Substitutions in a nanobody against a bacterial lipocalin-like protein

The target is a bacterial lipocalin-like domain-containing protein, or possibly one domain of it: MIDQLCTAHEADGAPLVPLRLEMAMKRRARHLAALAAVLSAGCSGAPRQELAPDAEALVGVWRVDLRPTPDAEPYYQEFIVEGVEGDTIRGTFYGTPIEHGRINTDWGQVRFAFTTADGSGPYNTSGVLSGTRVQGTTHSLGRRFLAVWSAERTP

The starting nanobody, numbered sequentially rather than by an antibody scheme, is: QVQLQESGGGLVQAGGSLRLSCAASGITSSKYLGAWYRQTPGKQRERIAIILSGGNTFYVDSVKGRFTISRDDAKNTMYLQMNSLIPEDTAVYYCNLKRYGDKTVEEFWGRGTQVTVSS

A model of the two together, with the target as the first chain:
Amino acid sequence: MIDQLCTAHEADGAPLVPLRLEMAMKRRARHLAALAAVLSAGCSGAPRQELAPDAEALVGVWRVDLRPTPDAEPYYQEFIVEGVEGDTIRGTFYGTPIEHGRINTDWGQVRFAFTTADGSGPYNTSGVLSGTRVQGTTHSLGRRFLAVWSAERTP
Amino acid sequence: QVQLQESGGGLVQAGGSLRLSCAASGITSSKYLGAWYRQTPGKQRERIAIILSGGNTFYVDSVKGRFTISRDDAKNTMYLQMNSLIPEDTAVYYCNLKRYGDKTVEEFWGRGTQVTVSS
């Protein structure tokens, strides 16, 4: 609810949807305690470094197996995560530029989503890094199918 | 305008080494994918090495262990160290740079440099 209804309440007076709501939705648990941690040394802890997932682990060249069924022959394609910045990613999937790639690490794993498009229409992809493999789905909106795939890091 | 210039090619005996350089001009950010390709006459250009902005590298099997891609972002230069060269490595080598935007990939190529490995 970060729309202009909140902004409209601010009629010259005060902005209704301040930075705090958007920052709270995008907050980094690892940075959350900048001021409070000093004051509550015995009560709250910063996220443990060894338990916080690192979005940089998604950076790499991945071999995606897009086989149509579990028993089919492998059908390999490339997923390149060229870089990450904050909660965004850059790269290509199936040779197509990633649009609006997002990463979320607040729930214990590196999860991501993005859109691609070609002549057959848009595709929505989401996935998760689980150990050394990526598990994902790609939803074709134009041809209305759901691909289920896994990927391994190219050696 | 991004421009790429390769150097360091030439003639070398089998077992020898060469280091290729690719100087990039007109680039203002290190957020790009660098790559080396090679092409022999009559064949498709082959991507043989990739280096990401974070430094991660990837190689095709035919060069893994012998070739090393690296980058020096302060100089906007990418390198390919080629060791233990064999005659099959004879090709024109091209540097390549890709920048990713929303919905786009900008791609830039060098003019290529010949590497000839004599037996």

All structures and effects on binding described here are computed predictions, not laboratory measurements.

What does Lys31Asp + Phe58Ser do to the starting design? The pair is computed to be highly unfavorable, and the model cannot place the variant reliably. Before the change, Lys31 in CDR1 forms a salt bridge with target Glu85, though it also lies against the like-charged Arg90. Phe58 in CDR2 covers target Gly60, Val61 and Thr154. Either the charge reversal or the loss of the ring could be responsible.

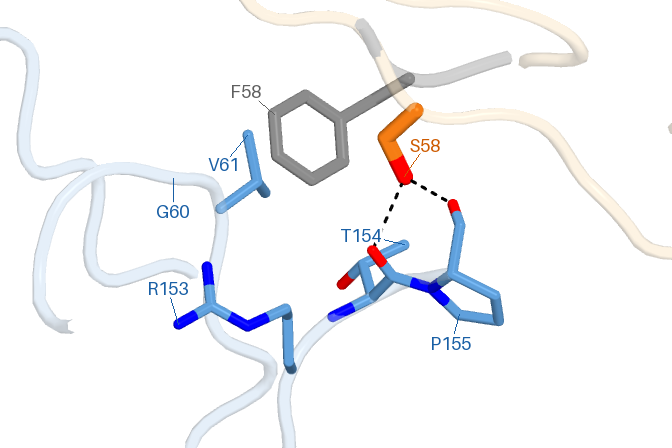
Phe58Ser near target Gly60, Val61 and Thr154, with the old side chain gray, the new one orange and target residues blue. Throughout, dashed lines are the polar contacts of just the one model drawn; the text counts only contacts that most of the models share.

How does Thr104Arg in CDR3 fare? The variant is a poorer predicted binder, with an uncertain placement. The threonine only grazes target Pro97, so lost contact explains little. A long, charged side chain may be awkward beside that nonpolar ring.

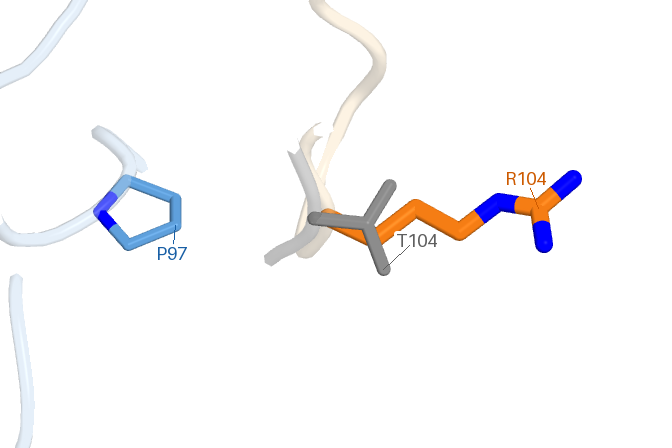
Thr104Arg beside target Pro97.

What follows from Leu33Ser + Asp102His? The calculation strongly disfavors the combination and finds no dependable binding arrangement. Leu33 in CDR1 normally rests on Ile80 and Glu82 in a target strand, while Asp102 in CDR3 hydrogen-bonds to the backbone of target His100. Serine offers much less nonpolar surface and histidine alters the hydrogen-bonding group, but their effects cannot be separated.

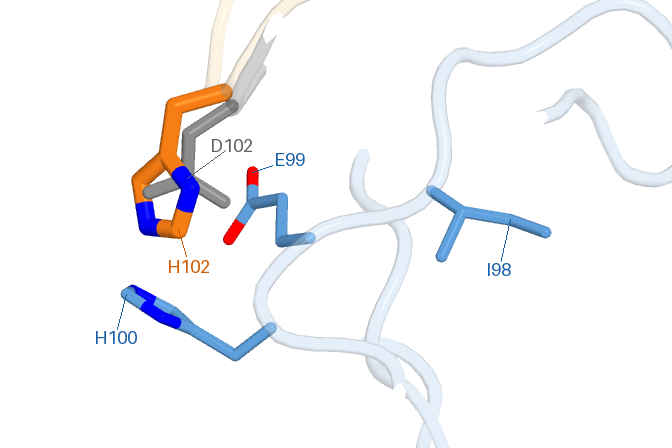
Asp102His, overlaid on the earlier pose, near target Ile98, Glu99 and His100.

What is the effect of Tyr32Pro in CDR1? This variant is less likely to bind, by the model, and its position on the target is unclear. The tyrosine makes only marginal contact with target Glu82. Proline removes a backbone NH and restricts the chain, which could disturb the neighboring binder residue, Leu33.

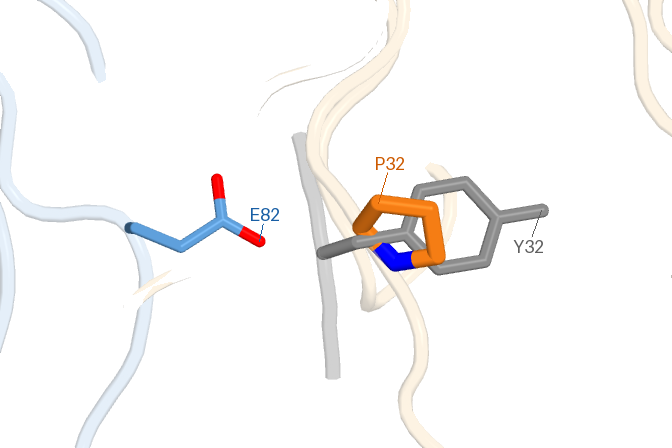
Tyr32Pro near target Glu82.

How does the model respond to Asp102Pro? It is computed to be very unfavorable, leaving no trustworthy picture of the complex. Proline cannot reproduce the aspartate side chain's hydrogen bond to the backbone of target His100, and it may also reshape CDR3.

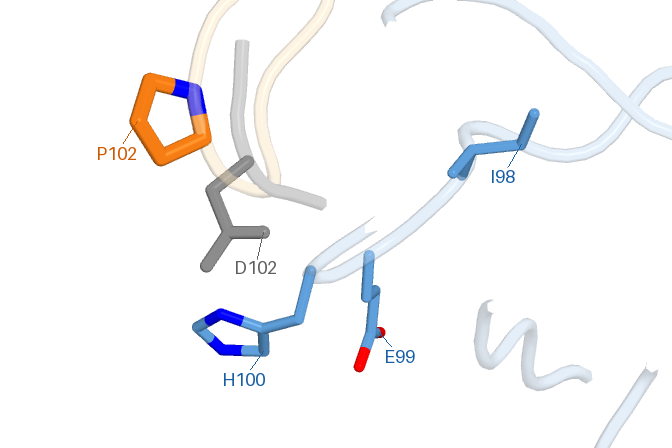
Asp102Pro, overlaid on the earlier pose, near target Ile98, Glu99 and His100.

What about Leu52Val + Asp102Glu? The result is a much poorer predicted binder that the model struggles to position. Leu52 in CDR2 reaches target Gly60 and Glu82, and valine is one carbon shorter. Glutamate keeps the charge of Asp102 but extends it, possibly missing the bond to target His100. Both changes are conservative, yet one or both evidently matter.

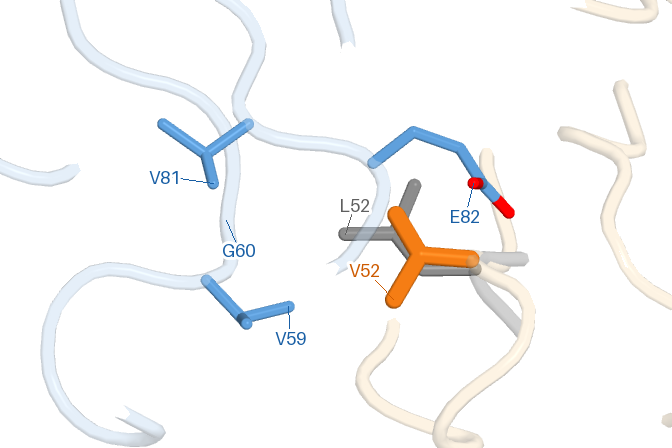
Leu52Val among target Val59, Gly60, Val81 and Glu82.

Where does Phe58Leu + Tyr59Arg in CDR2 lead? The pair is heavily disfavored by the calculation, with no well-defined complex. Leucine replaces the flat ring lying on target Gly60, Val61 and Thr154, and arginine puts a charge where the binder's Tyr59 brushes target Pro155. Both trials that remove Phe58 go badly, which suggests the ring matters, though neither tests it alone.

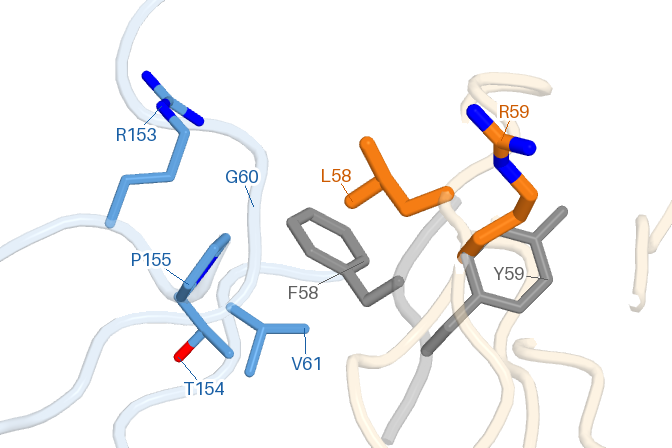
Phe58Leu + Tyr59Arg, overlaid on the earlier pose, near target Gly60, Val61, Thr154 and Pro155.

What happens with Leu33Phe? By the model, the variant is far less likely to bind, and no convincing placement emerges. Phenylalanine is hydrophobic like leucine, but larger and more rigid. The space against target Ile80 and Glu82 may be too tight for a ring.

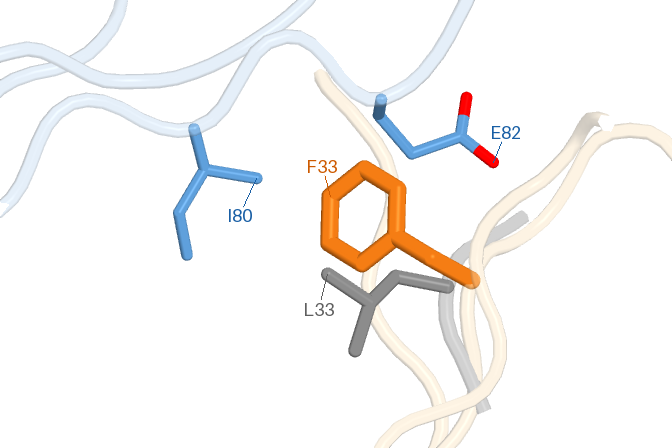
Leu33Phe, overlaid on the earlier pose, beside target Ile80 and Glu82.

What comes of Tyr100Ile in CDR3? The variant is a better predicted binder and becomes the working design. Tyrosine lies across target Glu82, Arg90, Gly91 and Thr92, whereas the smaller isoleucine sits on Thr92 and Pro97, nonpolar surfaces that suit its branched side chain. Elsewhere, binder Ile50 gains contact with target Val61, Asn56 meets target Val59, and Lys103 forms a salt bridge with target Glu99. The binder loses the salt bridge from Lys31 to target Glu85 and the hydrogen bond from Ser53 to target Arg90. Removing the ring seems to let the interface settle differently.

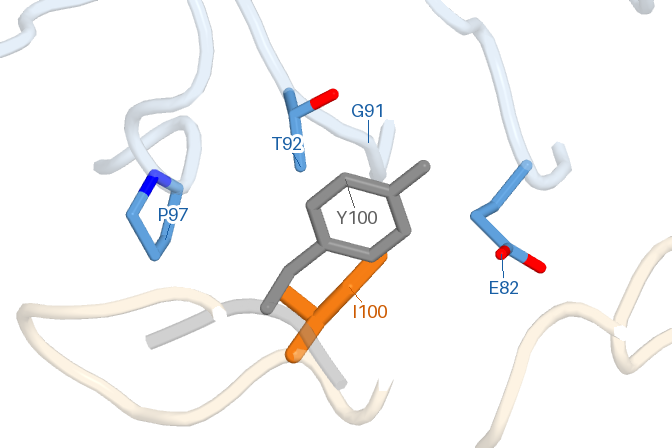
Tyr100Ile, with the old binder overlaid on the new pose, near target Glu82, Gly91, Thr92 and Pro97.

With Ile100 in place, what does Asp102Asn do? The calculation is essentially indifferent, and the working design keeps aspartate. Position 102 now only skims target Pro97 and Glu99, and the similarly sized asparagine does the same. The negative charge appears dispensable in this arrangement.

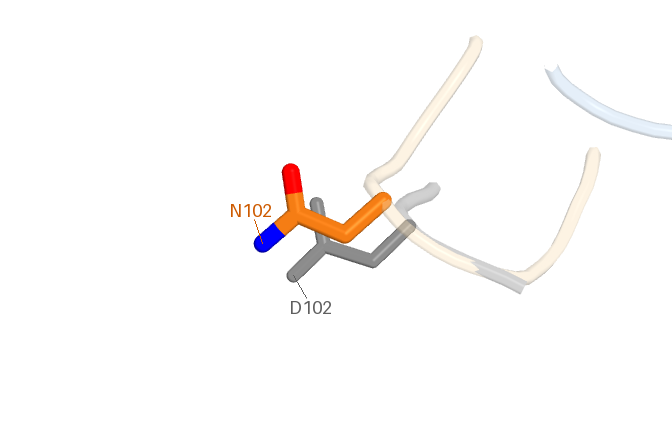
Asp102Asn, with no target residue close enough to be drawn.

How does Gly54Thr + Asp102Phe compare with the working design? It is computed to be strongly unfavorable. In CDR2, Gly54 is barely within reach of target Glu82, and threonine adds a hydrogen bond to that residue's backbone. Phe102 retains only a faint contact with target Glu99. These contacts do not explain the decline, which could come from a strained CDR2 or an exposed hydrophobic ring in CDR3.

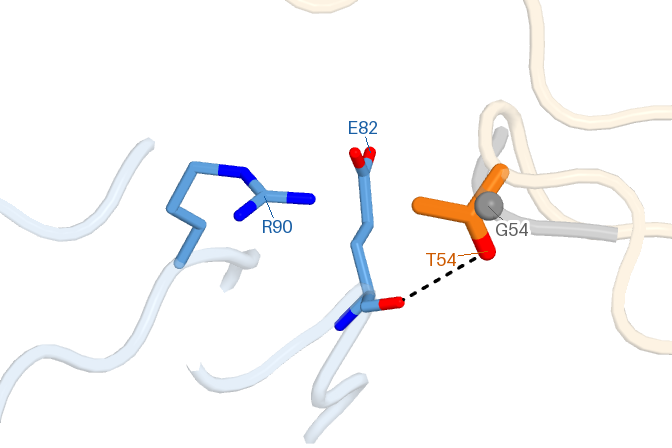
Gly54Thr near target Glu82 and Arg90.

What does Asn56Tyr in CDR2 bring? The substitution is disfavored by the calculation. Tyrosine keeps the asparagine's contact with target Val59 and adds a hydrogen bond to target Glu56, so the contacts give no clear reason. An extra hydrogen bond need not help, since both partners must give up bonds to water.

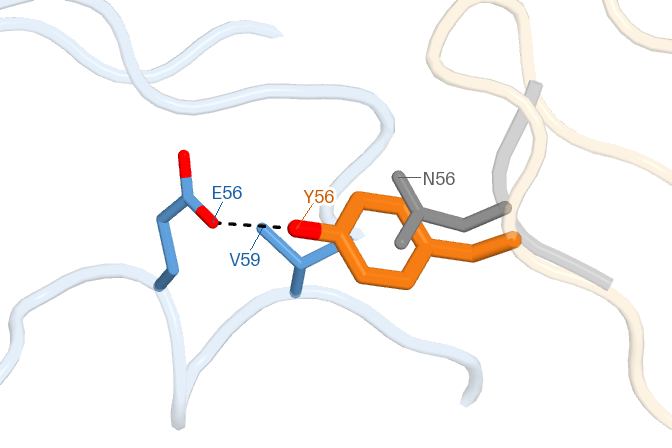
Asn56Tyr beside target Glu56 and Val59.

What is the result of Leu33Ile + Ser53Arg? The variant is much less likely to bind, by the model, which cannot settle on a pose. Isoleucine changes the branching of the side chain facing target Ile80 and Glu82. Ser53 in CDR2 holds Glu82 through both backbone and side-chain hydrogen bonds. Arginine could in principle pair with a glutamate, but may be too long for this close fit. This trial alone cannot assign the blame.

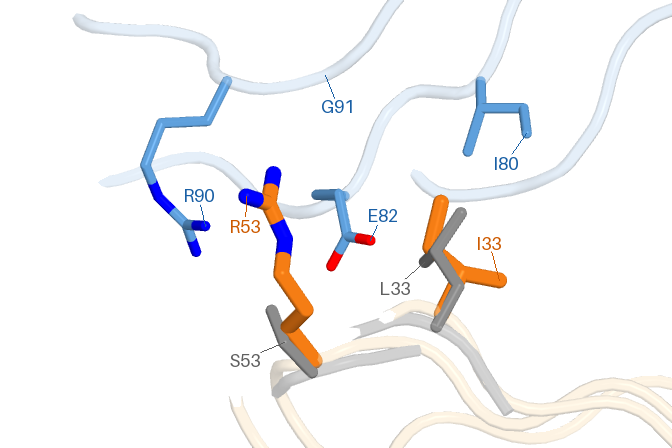
Leu33Ile + Ser53Arg, overlaid on the earlier pose, near target Ile80, Glu82 and Arg90.

How does Tyr32Pro behave now that the working design carries Ile100? It gives a far poorer predicted binder. Neither tyrosine nor proline has a lasting contact with the target here, yet the nanobody shifts position. That points to an indirect effect through the shape of CDR1.

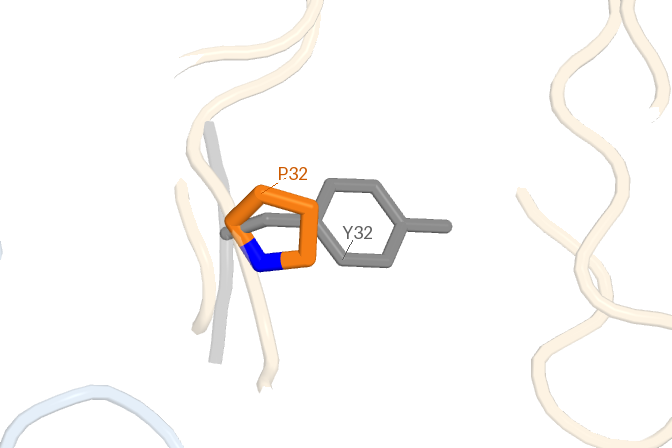
Tyr32Pro, with the old binder overlaid on the new pose and no target residue close enough to be drawn.

What does the model make of Leu33Arg? The substitution is sharply disfavored by the calculation, and the complex becomes poorly defined. Although target Glu82 offers an opposite charge, leucine's role is to fit against it and Ile80. A long, charged side chain probably cannot supply that compact nonpolar contact.

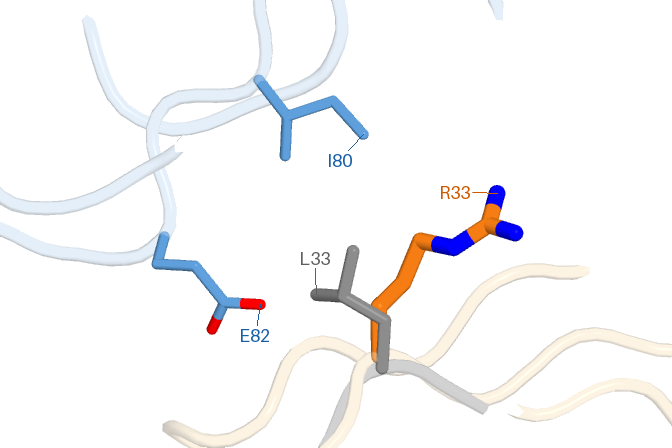
Leu33Arg, overlaid on the earlier pose, beside target Ile80 and Glu82.

What does Leu33Ile do by itself? It is computed to be favorable and joins Ile100 in the working design. Isoleucine touches the same target residues as leucine, Ile80 and Glu82, so the gain may reflect a snugger shape or a steadier backbone. It also implicates Ser53Arg as the damaging part of the earlier pair.

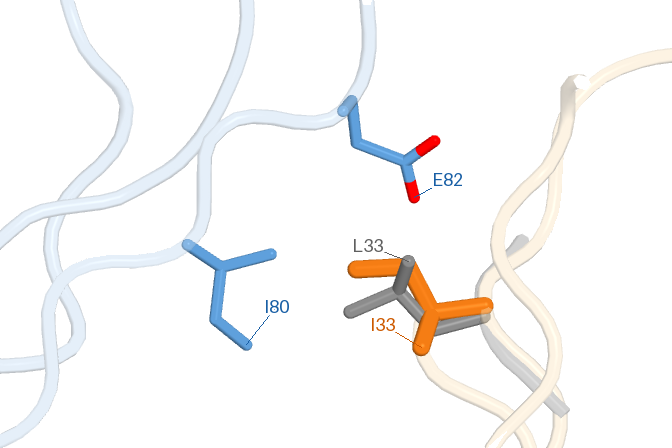
Leu33Ile beside target Ile80 and Glu82.

How does Gly54Asn turn out? The model rates this variant far less likely to bind. Asparagine keeps glycine's slight contact with target Glu82 and adds an equally slight one with target Val59, which does not account for the drop. Together with the threonine variant, this suggests that the CDR2 turn depends on glycine's small size or backbone freedom.

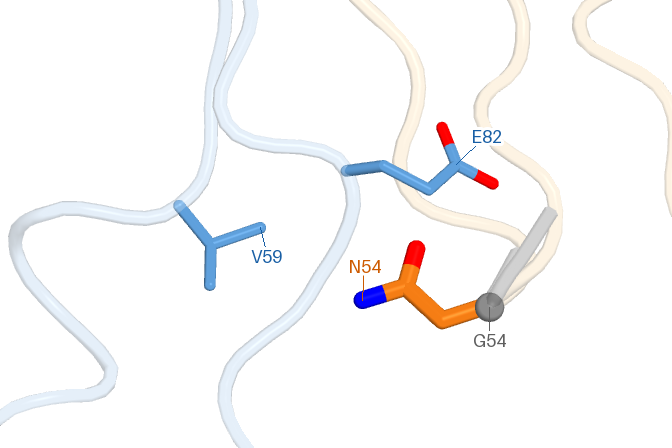
Gly54Asn near target Val59 and Glu82.

What is the effect of Tyr32Leu + Gly34Ala in CDR1? The pair is favored by the calculation and enters the working design. Neither position holds a steady target contact before or after, and binder Ile100 loses a contact with target Gly91, so the contacts leave the gain unexplained. The two residues flank Ile33 and may help hold it in place, but neither can be credited alone.

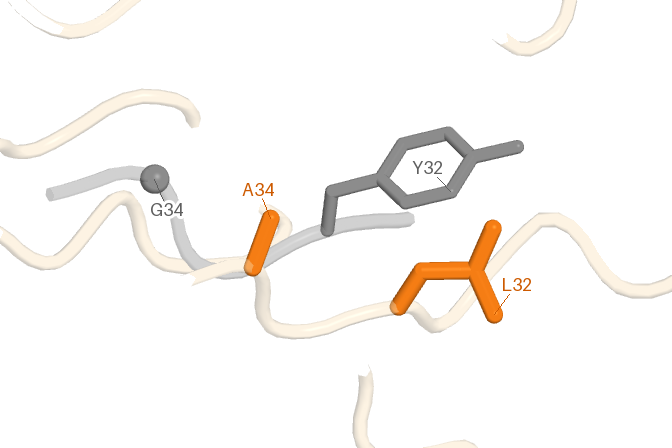
Tyr32Leu + Gly34Ala, with no target residue close enough to be drawn.

The best design overall carries Tyr32Leu + Leu33Ile + Gly34Ala + Tyr100Ile. It is a far better predicted binder than the start, although its modelled interface is only moderately certain. Its sequence is: QVQLQESGGGLVQAGGSLRLSCAASGITSSKLIAAWYRQTPGKQRERIAIILSGGNTFYVDSVKGRFTISRDDAKNTMYLQMNSLIPEDTAVYYCNLKRIGDKTVEEFWGRGTQVTVSS

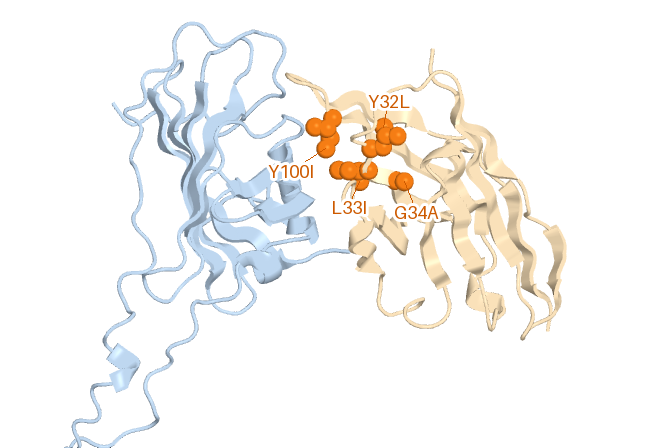
The whole final complex, with the target pale blue, the binder pale orange and side chains that differ from the start shown as orange spheres.

Against this target, the predictions favor compact, branched hydrophobic side chains at two binder positions: isoleucine at 33, against target Ile80 and Glu82, and isoleucine at 100, against target Glu82, Thr92 and Pro97. Target Glu82 is central, also receiving hydrogen bonds from binder Ser53 and contact from Leu52. The calculations support keeping that small serine, glycine at 54 and asparagine at 56, and probably Leu52 and the Phe58 ring, which were only changed in pairs.

Further nonpolar contacts complete the modelled interface. Binder Phe58 lies on target Val59 and Gly60, Ile50 on target Val61, and framework Val60 on target Pro155, while Val105 covers target Thr92 and the loop from Gly95 to Pro97. Binder Arg47 and Lys98 form salt bridges with target Glu78, though neither was varied.

The predictions argue against proline at binder positions 32 and 102, phenylalanine at 33, tyrosine at 56, and arginine at 33, 53 or 104. Here they favor close fit and, apparently, well-supported loops over added bulk, charge or hydrogen bonds.